Edits to a nanobody against a SWIM-type domain-containing protein

The target is a SWIM-type domain-containing protein from the archaeon Candidatus Aenigmatarchaeota, and the chain modelled may be one domain of it: MLREINLKYNSRIMEKLSVEIVQKGKLLVELGKVSKDLDTEKRVYFSVEGEEEEHSVIFEKGNKEWKCDCKYNSLHNRLCSHIYACMLKEKLI
The binder is a nanobody, a single antibody domain of 115 residues, and it starts as: QVQLVESGGALVQPGGSLRLSCAASGFTASDYSARWYRQAPGKEREWVAGMLRRSGITSYEDSVKGRFTISRDDARNTVYLQMNSLKPEDTAVYYCNVSRGSSYWGQGTQVTVSS

The predicted pose of the binder on its target:
């Protein structure tokens, strides 16, 4: 599982989100494709059903860091629709 | 009725091996991404291993890489965790989880690694 990408995604959410990421994230929530699997003192674990695969999303509560195992996030360090959907479900945006 | 039942937990010596099973009933396990979590005494439950439903790509928490292997037998509708080179720090209740929009958990199986 991915570790410790810091808070720089959060500072960019309002300025750099593509319309496509926002629309995909909203649809994932509307269709019930986001599951909060476990909410612990330190972390929240999510599963998100993407177009082809179900992805793991982790929120690290201590440093407010989000990570997803999809290629868009894990290889390219970009805020993906899966993370966006989890943020919406948690009402952080 | 959807159900996951873990089994295979035991008391083993350090360096030993165990295979945990997670038998699914009421649904087809291969339609879901599968994951194993564990909860050690006095700690919160933590992710250990995962397998994506379509690609079968596996991933592991750093402390178990090279020692643990998640796998699936579609004919038996069962997810496995092969645990080799077991250490005392692997002592925990191990939980199976499957998810695809909704998430299901087993009740756990105890693994104890002690000399």
């Amino acid at each position: 599982m991915l570790r410790e990408i810091n808070l720089k995604y959060n500072s960019r959410i309002m300025e750099k989100l593509s319309v496509e990421i926002v629309q995909k994230g909203k649809l994932l929530v509307e269709l019930g494709k986001v599951s909060k699997d476990l909410d612990t003192e330190k972390r929240v674990y999510f599963s998100v059903e993407g177009e082809e695969e179900e992805h793991s999303v982790i929120f690290e509560k201590g440093n407010k860091e989000w990570k997803c195992d999809c290629k868009y996030n894990s290889l390219h360090n970009r805020l993906c629709s899966h993370i966006y959907a989890c943020m919406l479900k948690e009402k952080l945006i | 009725q959807v159900q996951l039942v873990e089994s295979g937990g035991a008391l083993v010596q350090p360096g030993g091996s165990l295979r945990l099973s997670c038998a699914a009933s009421g649904f087809t396990a291969s339609d879901y991404s599968a994951r194993w979590y564990r909860q050690a005494p006095g700690k919160e439950r933590e992710w250990v291993a995962g397998m994506l439903r379509r690609s079968g790509i596996t991933s592991y928490e750093d402390s178990v890489k090279g020692r643990f292997t998640i796998s699936r037998d579609d004919a038996r509708n069962t997810v496995y965790l092969q645990m080799n080179s077991l250490k005392p720090e692997d002592t925990a209740v191990y939980y199976c989880n499957v998810s695809r929009g909704s998430s299901y958990w087993g009740q756990g199986t105890q693994v104890t690694v002690s000399s």

The surface of interest on the target is mostly strand, running from Ser35 to Ile58, with a loop at Thr40 to Lys42 and a strongly acidic stretch at Glu49 to Glu54. Beside it lie Asp69 and Cys70 in a loop, and Lys71, Ser74 and Leu75 in a helix. Negative charge dominates, though Arg43 and Lys71 add positive spots. Both chains are numbered sequentially, so binder numbers differ from the usual antibody schemes. All the structures here, and every effect on binding, are computed by a structure prediction model; none has been measured at the bench. Each design is compared with the template, meaning the best design so far.

The opening edit is G101R, in the binder's CDR3 loop. The model doesn't place the starting nanobody reliably, so Gly101 has no contacts worth describing. G101R is predicted to strengthen binding by a large margin, and it becomes the template. Arg101 now forms a salt bridge with target Glu49, while lying against target Lys33, a like charge. The likely gain is a positive charge offered to an acidic surface.

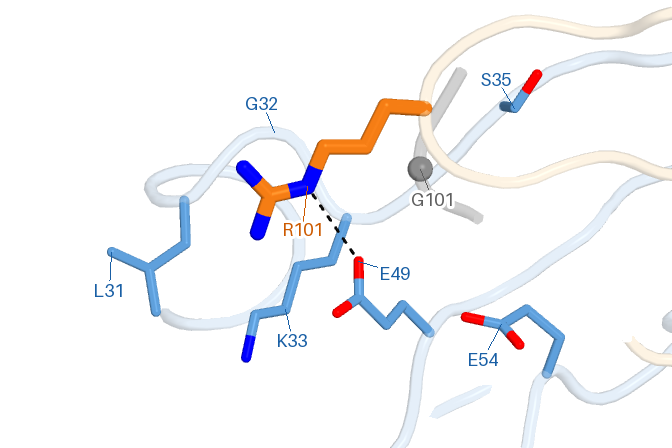
Close-up of G101R, with the old side chain gray, the new one orange and target residues Lys33, Ser35, Glu49 and Glu54 among those in blue. Throughout, dashed lines are the polar contacts of just the one model drawn; a bond that most other predictions lack is treated as absent in the text.

Two more CDR3 edits come together: S99T and S102D. In the template, Ser99 hydrogen-bonds to target Ser35, Asp37 and Ser47, and Ser102 makes only slight contact with Ser35. The pair is predicted to weaken binding severely, and the template stays. The model no longer finds a dependable arrangement, so there are no new contacts to read. Asp102 brings negative charge to an acidic surface, which may contribute, but the two edits can't be separated.

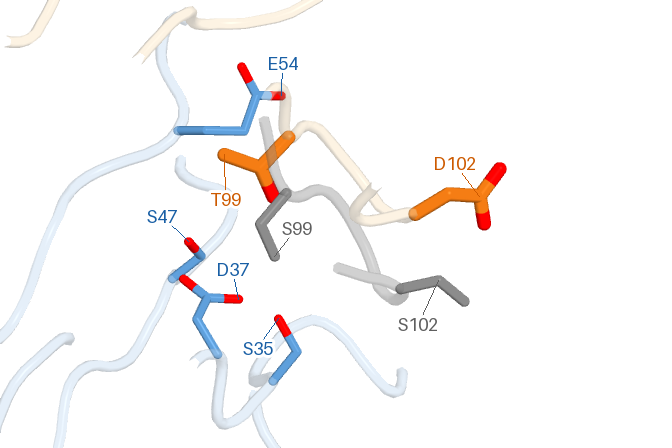
Close-up of S99T and S102D, with target residues Ser35, Asp37, Ser47 and Glu54.

The next design joins R35N, in CDR1, to S99K. Arg35 holds a salt bridge with target Asp37 and hydrogen-bonds to Ser47 and Ser56; Ser99 has the bonds just described. The predicted effect is strongly negative, and neither edit is kept. Placement on the target is again lost. Asn35 has no charge to offer Asp37, a plausible part of the cause, though S99K changes at the same time.

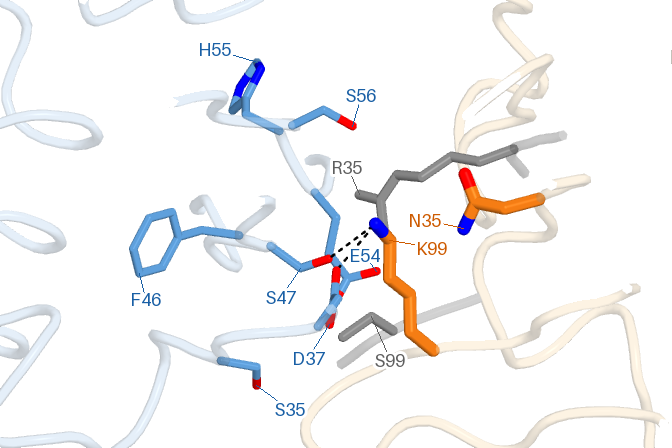
Close-up of R35N and S99K, with target residues Ser35, Asp37, Ser47, Glu54 and Ser56 among those drawn.

L52T moves to CDR2, where Leu52 rests against target Glu53 and His55. The edit is predicted to weaken binding, so Leu52 remains. Thr52 makes only light contact with Glu53 and Glu54. Nearby, binder Ser33 and Arg53 lose hydrogen bonds to the backbone of Glu54 and Glu52, and Trp47 comes away from Ile58. The shorter side chain probably covers this edge less well.

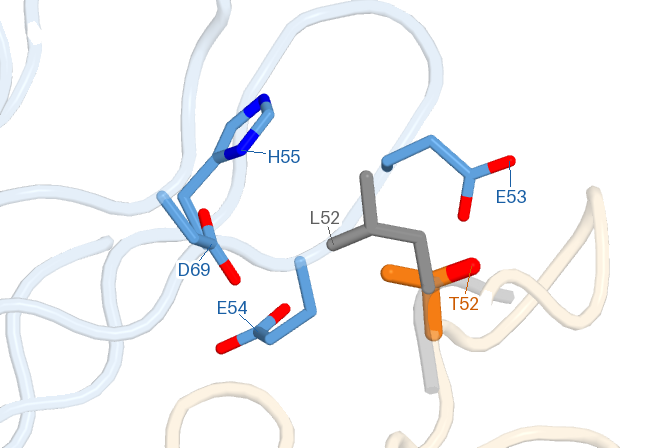
Close-up of L52T, with target residues Glu53, Glu54, His55 and Asp69.

L52Q tests a longer polar side chain at the same position, again replacing the Leu that touches Glu53 and His55. Predicted binding is essentially unchanged, and the template stays. Gln52 keeps the contact with Glu53 but not the one with His55. Binder Ser33 now hydrogen-bonds to Glu54 itself rather than to its backbone, and Trp47 loses Ile58. Gln is close to Leu in length, which may be why little is lost.

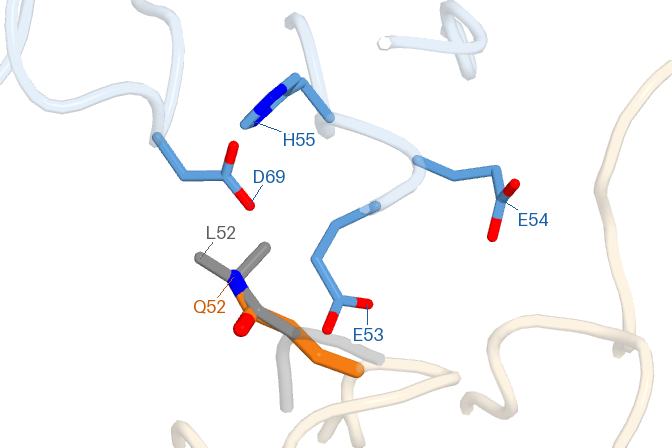
Close-up of L52Q, with target residues Glu53, Glu54, His55 and Asp69.

I57R, S99D and R101S are made together. Ile57, in CDR2, just reaches target Lys71; Ser99 bonds to Ser35, Asp37 and Ser47; Arg101 pairs with Glu49. The set is predicted to diminish binding greatly and isn't carried forward. No reliable pose survives. S99D adds a negative charge and R101S removes a positive one, both unhelpful facing acidic residues, but the design can't say how much each edit matters, or whether I57R helps or harms.

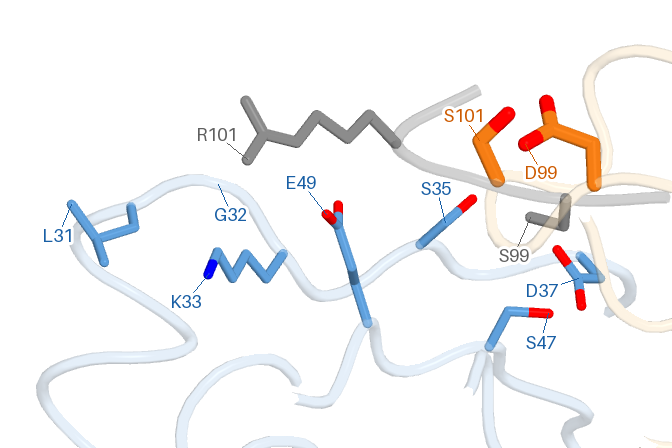
Close-up of S99D and R101S, the variant laid onto the earlier design's pose, with target residues Lys33, Ser35, Asp37, Ser47 and Glu49 among those drawn.

Another set combines L52N, N97A and S103R. Leu52 touches Glu53 and His55, Asn97 lightly touches target Asp37, and Ser103 hydrogen-bonds to Asp37 and lies against it. Binding is predicted to weaken by a wide margin, and the template stands. The nanobody shifts on the surface: Asn52 only grazes Glu53, Glu54 and Asp69, while Ala97 and Arg103 have no lasting contact. Ser99 gains a hydrogen bond to Glu54, but binder Tyr37 leaves Tyr45 and Glu44 loses its bond to Thr40. With the whole pose moving, no single edit can be blamed.

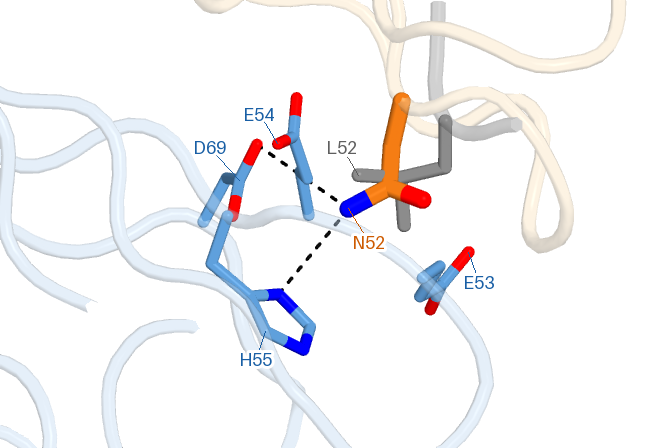
Close-up of L52N, with target residues Glu53, Glu54, His55 and Asp69.

R100Y stands alone. Arg100, in CDR3, forms salt bridges with target Glu49 and Glu54 and rests against both. Losing it is predicted to weaken binding, so Arg100 stays. Tyr100 still lies against the two glutamates but has no positive charge to pair with them, the likeliest reason for the drop. Binder Arg53 also loses its salt bridge with Glu54.

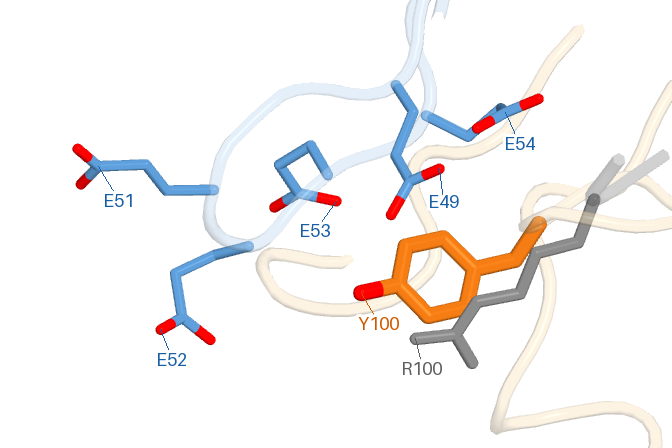
Close-up of R100Y, the old binder laid onto the new pose, with target residues Glu49, Glu51, Glu52, Glu53 and Glu54.

S99F and S103T arrive as a pair. Ser99 has its hydrogen bonds to Ser35, Asp37 and Ser47, and Ser103 both bonds to Asp37 and lies against it. The predicted effect is positive, and both edits enter the template. Phe99 gives up the hydrogen bonds and settles against Ser47, Glu49 and Glu54; Thr103 keeps its bond to Asp37. Binder Arg101 now also lies against Glu49, though Glu44 loses a salt bridge with Arg43. The broad aromatic ring of Phe99 may cover more surface than Ser could, but S103T was not tried apart from it.

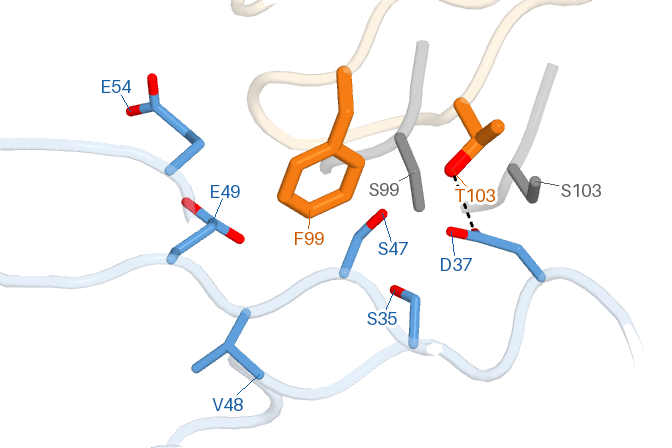
Close-up of S99F and S103T, with target residues Ser35, Asp37, Ser47, Val48, Glu49 and Glu54.

S33A, L52Q and I57R go onto this new template. Ser33, in CDR1, has slight contact with target Glu54, Leu52 touches Glu53 and His55, and Ile57 grazes Lys71. Together they are predicted to strengthen binding, and all three are kept. Ala33 touches Glu54 as lightly as Ser did. Gln52 lies against Glu53 and hydrogen-bonds to the backbone of Asp69. Arg57 bonds to that backbone too, and to Ser74, while lying along Lys71. Arg's length and hydrogen-bonding capacity may matter here despite the like charge of Lys71, but the gain belongs to the set.

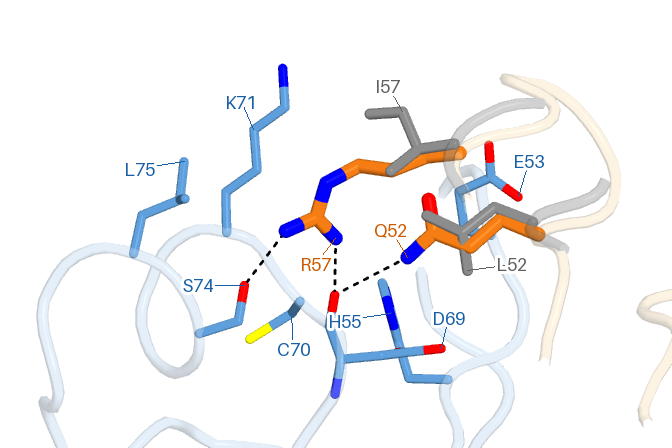
Close-up of L52Q and I57R, with target residues Glu53, His55, Asp69, Lys71 and Ser74 among those drawn.

Q52P returns to the position that now touches Glu53 and bonds to the backbone of Asp69. It is predicted to weaken binding drastically, and Gln52 is retained. Pro52 still meets Glu53 but loses the Asp69 bond. Its neighbors suffer as well: the backbones of binder Arg53 and Arg54 no longer hydrogen-bond to Glu53. Proline stiffens a chain and has no polar side chain, and either could be responsible.

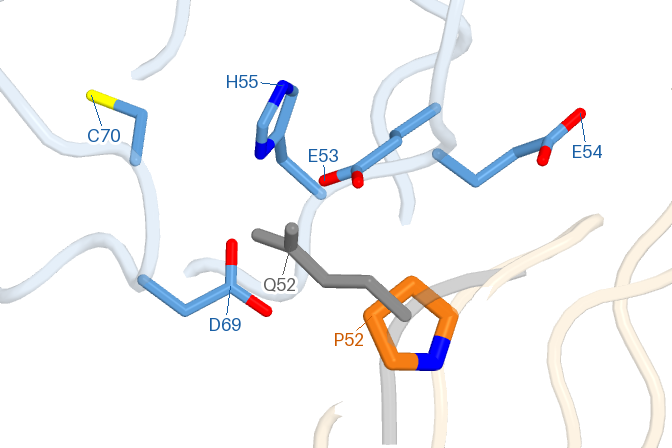
Close-up of Q52P, with target residues Glu53, Glu54, His55, Asp69 and Cys70.

R54L, S55F and F99Y form the next design. Arg54, in CDR2, lies against Glu52 and Glu53, its side chain bonding to the backbone of Glu52 and its own backbone to Glu53. Ser55 bonds to Glu53 through both backbone and side chain, and Phe99 covers Ser35, Ser47, Glu49 and Glu54. The predicted effect is negative and large; the template is unchanged. Leu54 keeps only the backbone bond, Phe55 lies against Glu52 and Glu53, and Tyr99 reaches just Ser47 and Glu54. Losing a positive charge beside glutamates probably hurts, though the edits can't be told apart.

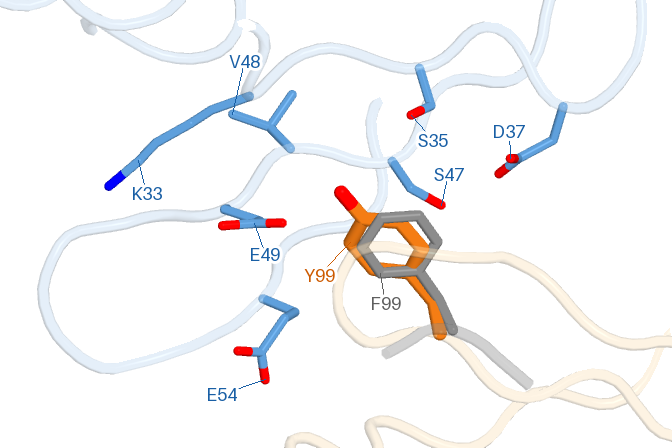
Close-up of F99Y, with target residues Ser35, Asp37, Ser47, Glu49 and Glu54 among those drawn.

Q52A, R54K and S55N alter three adjoining CDR2 residues, whose contacts with Glu52, Glu53 and Asp69 are those given above. Predicted binding falls steeply, and none is adopted. Ala52, Lys54 and Asn55 all make only faint contact with the acidic stretch, and their hydrogen bonds are gone. Lys54 keeps the positive charge, so charge alone doesn't seem to rescue this combination.

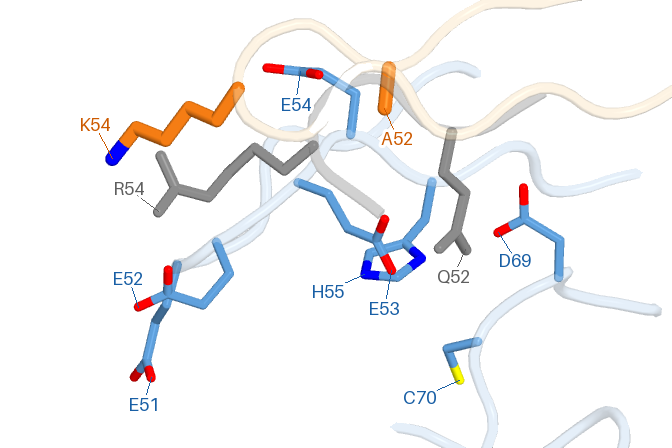
Close-up of Q52A and R54K, with target residues Glu51, Glu52, Glu53, Glu54, His55, Asp69 and Cys70.

R35L changes only the CDR1 arginine that pairs with Asp37 and bonds to Ser47 and Ser56. It is predicted to diminish binding severely, so Arg35 stays. The model can no longer settle the nanobody on the target. Leu can neither pair with Asp37 nor hydrogen-bond through its side chain, which is probably the reason.

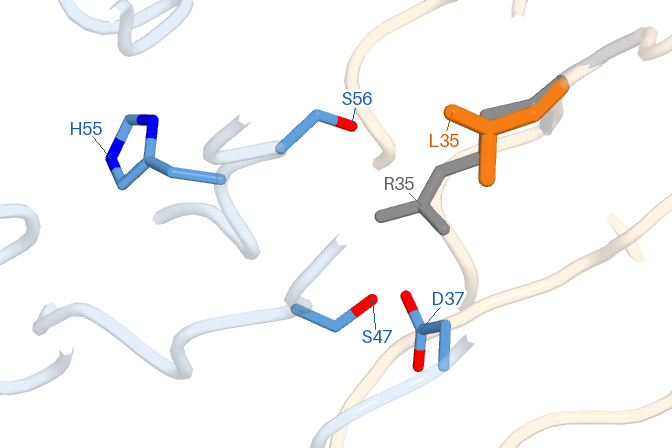
Close-up of R35L, the variant laid onto the earlier design's pose, with target residues Asp37, Ser47, His55 and Ser56.

Q52T is joined by R100K. Gln52 has its contacts with Glu53 and Asp69, and Arg100 a salt bridge with Glu54. The pair is predicted to weaken binding, and the template holds. Thr52 now lies against Asp69 alone, and Lys100 only brushes Glu49 and Glu54. Farther off, binder Glu44 loses its contacts with Thr40 and Lys42. Thr is shorter than Gln, which may cost reach, but the share due to Lys100 is unknown.

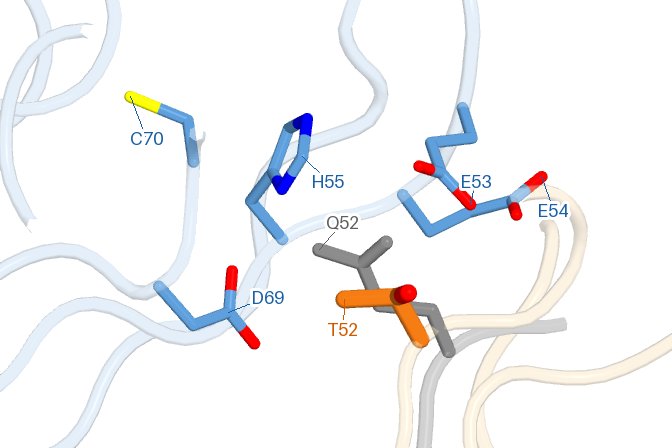
Close-up of Q52T, with target residues Glu53, Glu54, His55, Asp69 and Cys70.

Q52Y puts a large aromatic side chain where Gln52 meets Glu53 and the backbone of Asp69. Binding is predicted to weaken, and Gln52 stays. Yet Tyr52 touches Glu53, His55 and Asp69 and gains hydrogen bonds to His55, Asp69 and the backbone of Cys70. Binder Thr103 no longer lies against Asp37, but the contacts don't really explain the result.

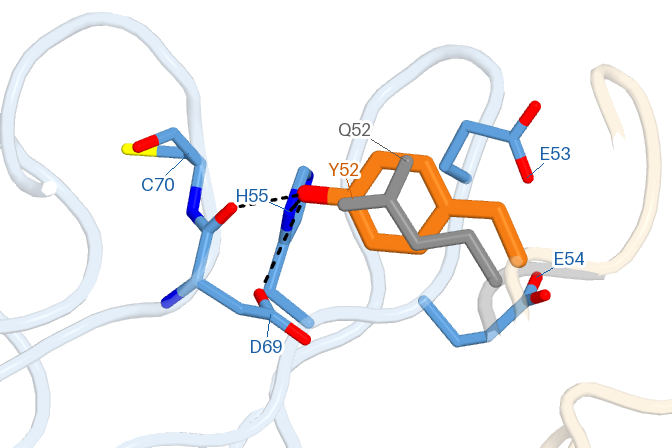
Close-up of Q52Y, with target residues Glu53, Glu54, His55, Asp69 and Cys70.

R57D and F99L are tried together. Arg57 bonds to Ser74 and the backbone of Asp69 and lies along Lys71; Phe99 covers Ser35, Ser47, Glu49 and Glu54. The pair is predicted to weaken binding, and neither edit is taken up. Asp57 does form a salt bridge with Lys71, but the other bonds disappear, and Leu99 touches only Ser47 and Glu54. Leu lacks the broad ring of Phe, a possible factor, though R57D may matter as much.

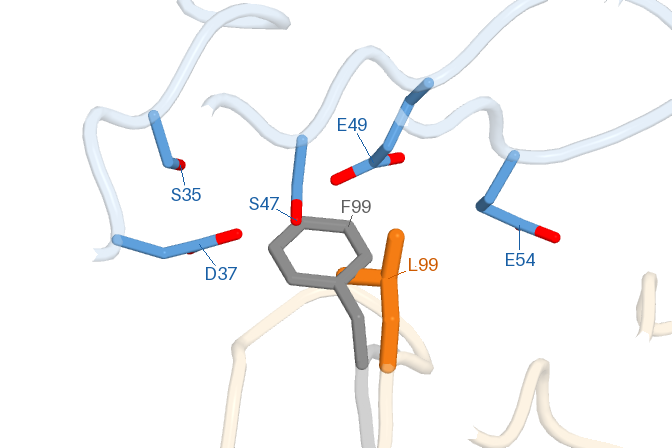
Close-up of F99L, with target residues Ser35, Asp37, Ser47, Glu49 and Glu54.

The best design overall is therefore the template carrying G101R, S99F, S103T, S33A, L52Q and I57R, predicted to bind far better than the starting nanobody: QVQLVESGGALVQPGGSLRLSCAASGFTASDYAARWYRQAPGKEREWVAGMQRRSGRTSYEDSVKGRFTISRDDARNTVYLQMNSLKPEDTAVYYCNVFRRSTYWGQGTQVTVSS

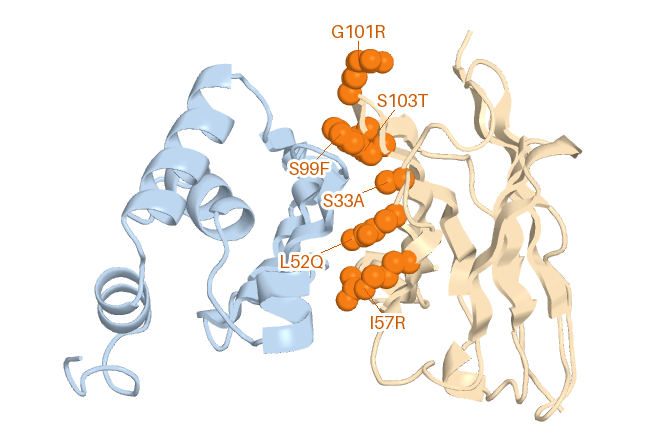
The whole final complex, target pale blue and binder pale orange, with the side chains that differ from the start as orange spheres.

For this target, the predictions favor a binder that brings positive charge to an acidic surface. Arg35, facing Asp37, has the clearest support, since changing it to Leu alone costs the whole pose. Arg100, near Glu49 and Glu54, is also better than Tyr, and Lys did no better in a paired design. Arg101 brought the large early gain, and its value may lie in general charge, as it has no listed contact in the final model. In CDR2, Arg54 and Ser55 appear worth keeping beside Glu52 and Glu53, though they were only changed in groups.

Position 52 favors a side chain with reach and little bulk. Gln and Leu came out level when compared directly, while Thr, Pro and Tyr each fell short on their own. Position 57 seems to suit Arg, and position 99 a broad aromatic Phe, but both rest on combined edits. Thr103 keeps a bond to Asp37, with its own effect untested. Framework residues matter too: Tyr37, Arg45, Trp47 and Trp105 lie against the strands, around Asp37, Leu38, Tyr45 and Ile58, and Glu44 and Glu46 pair with Arg43.

What the predictions advise against is removing the arginines that face acidic residues, adding negative charge in CDR3, and placing proline at position 52. Tyr52 adds a caution: more modelled contacts need not mean stronger predicted binding.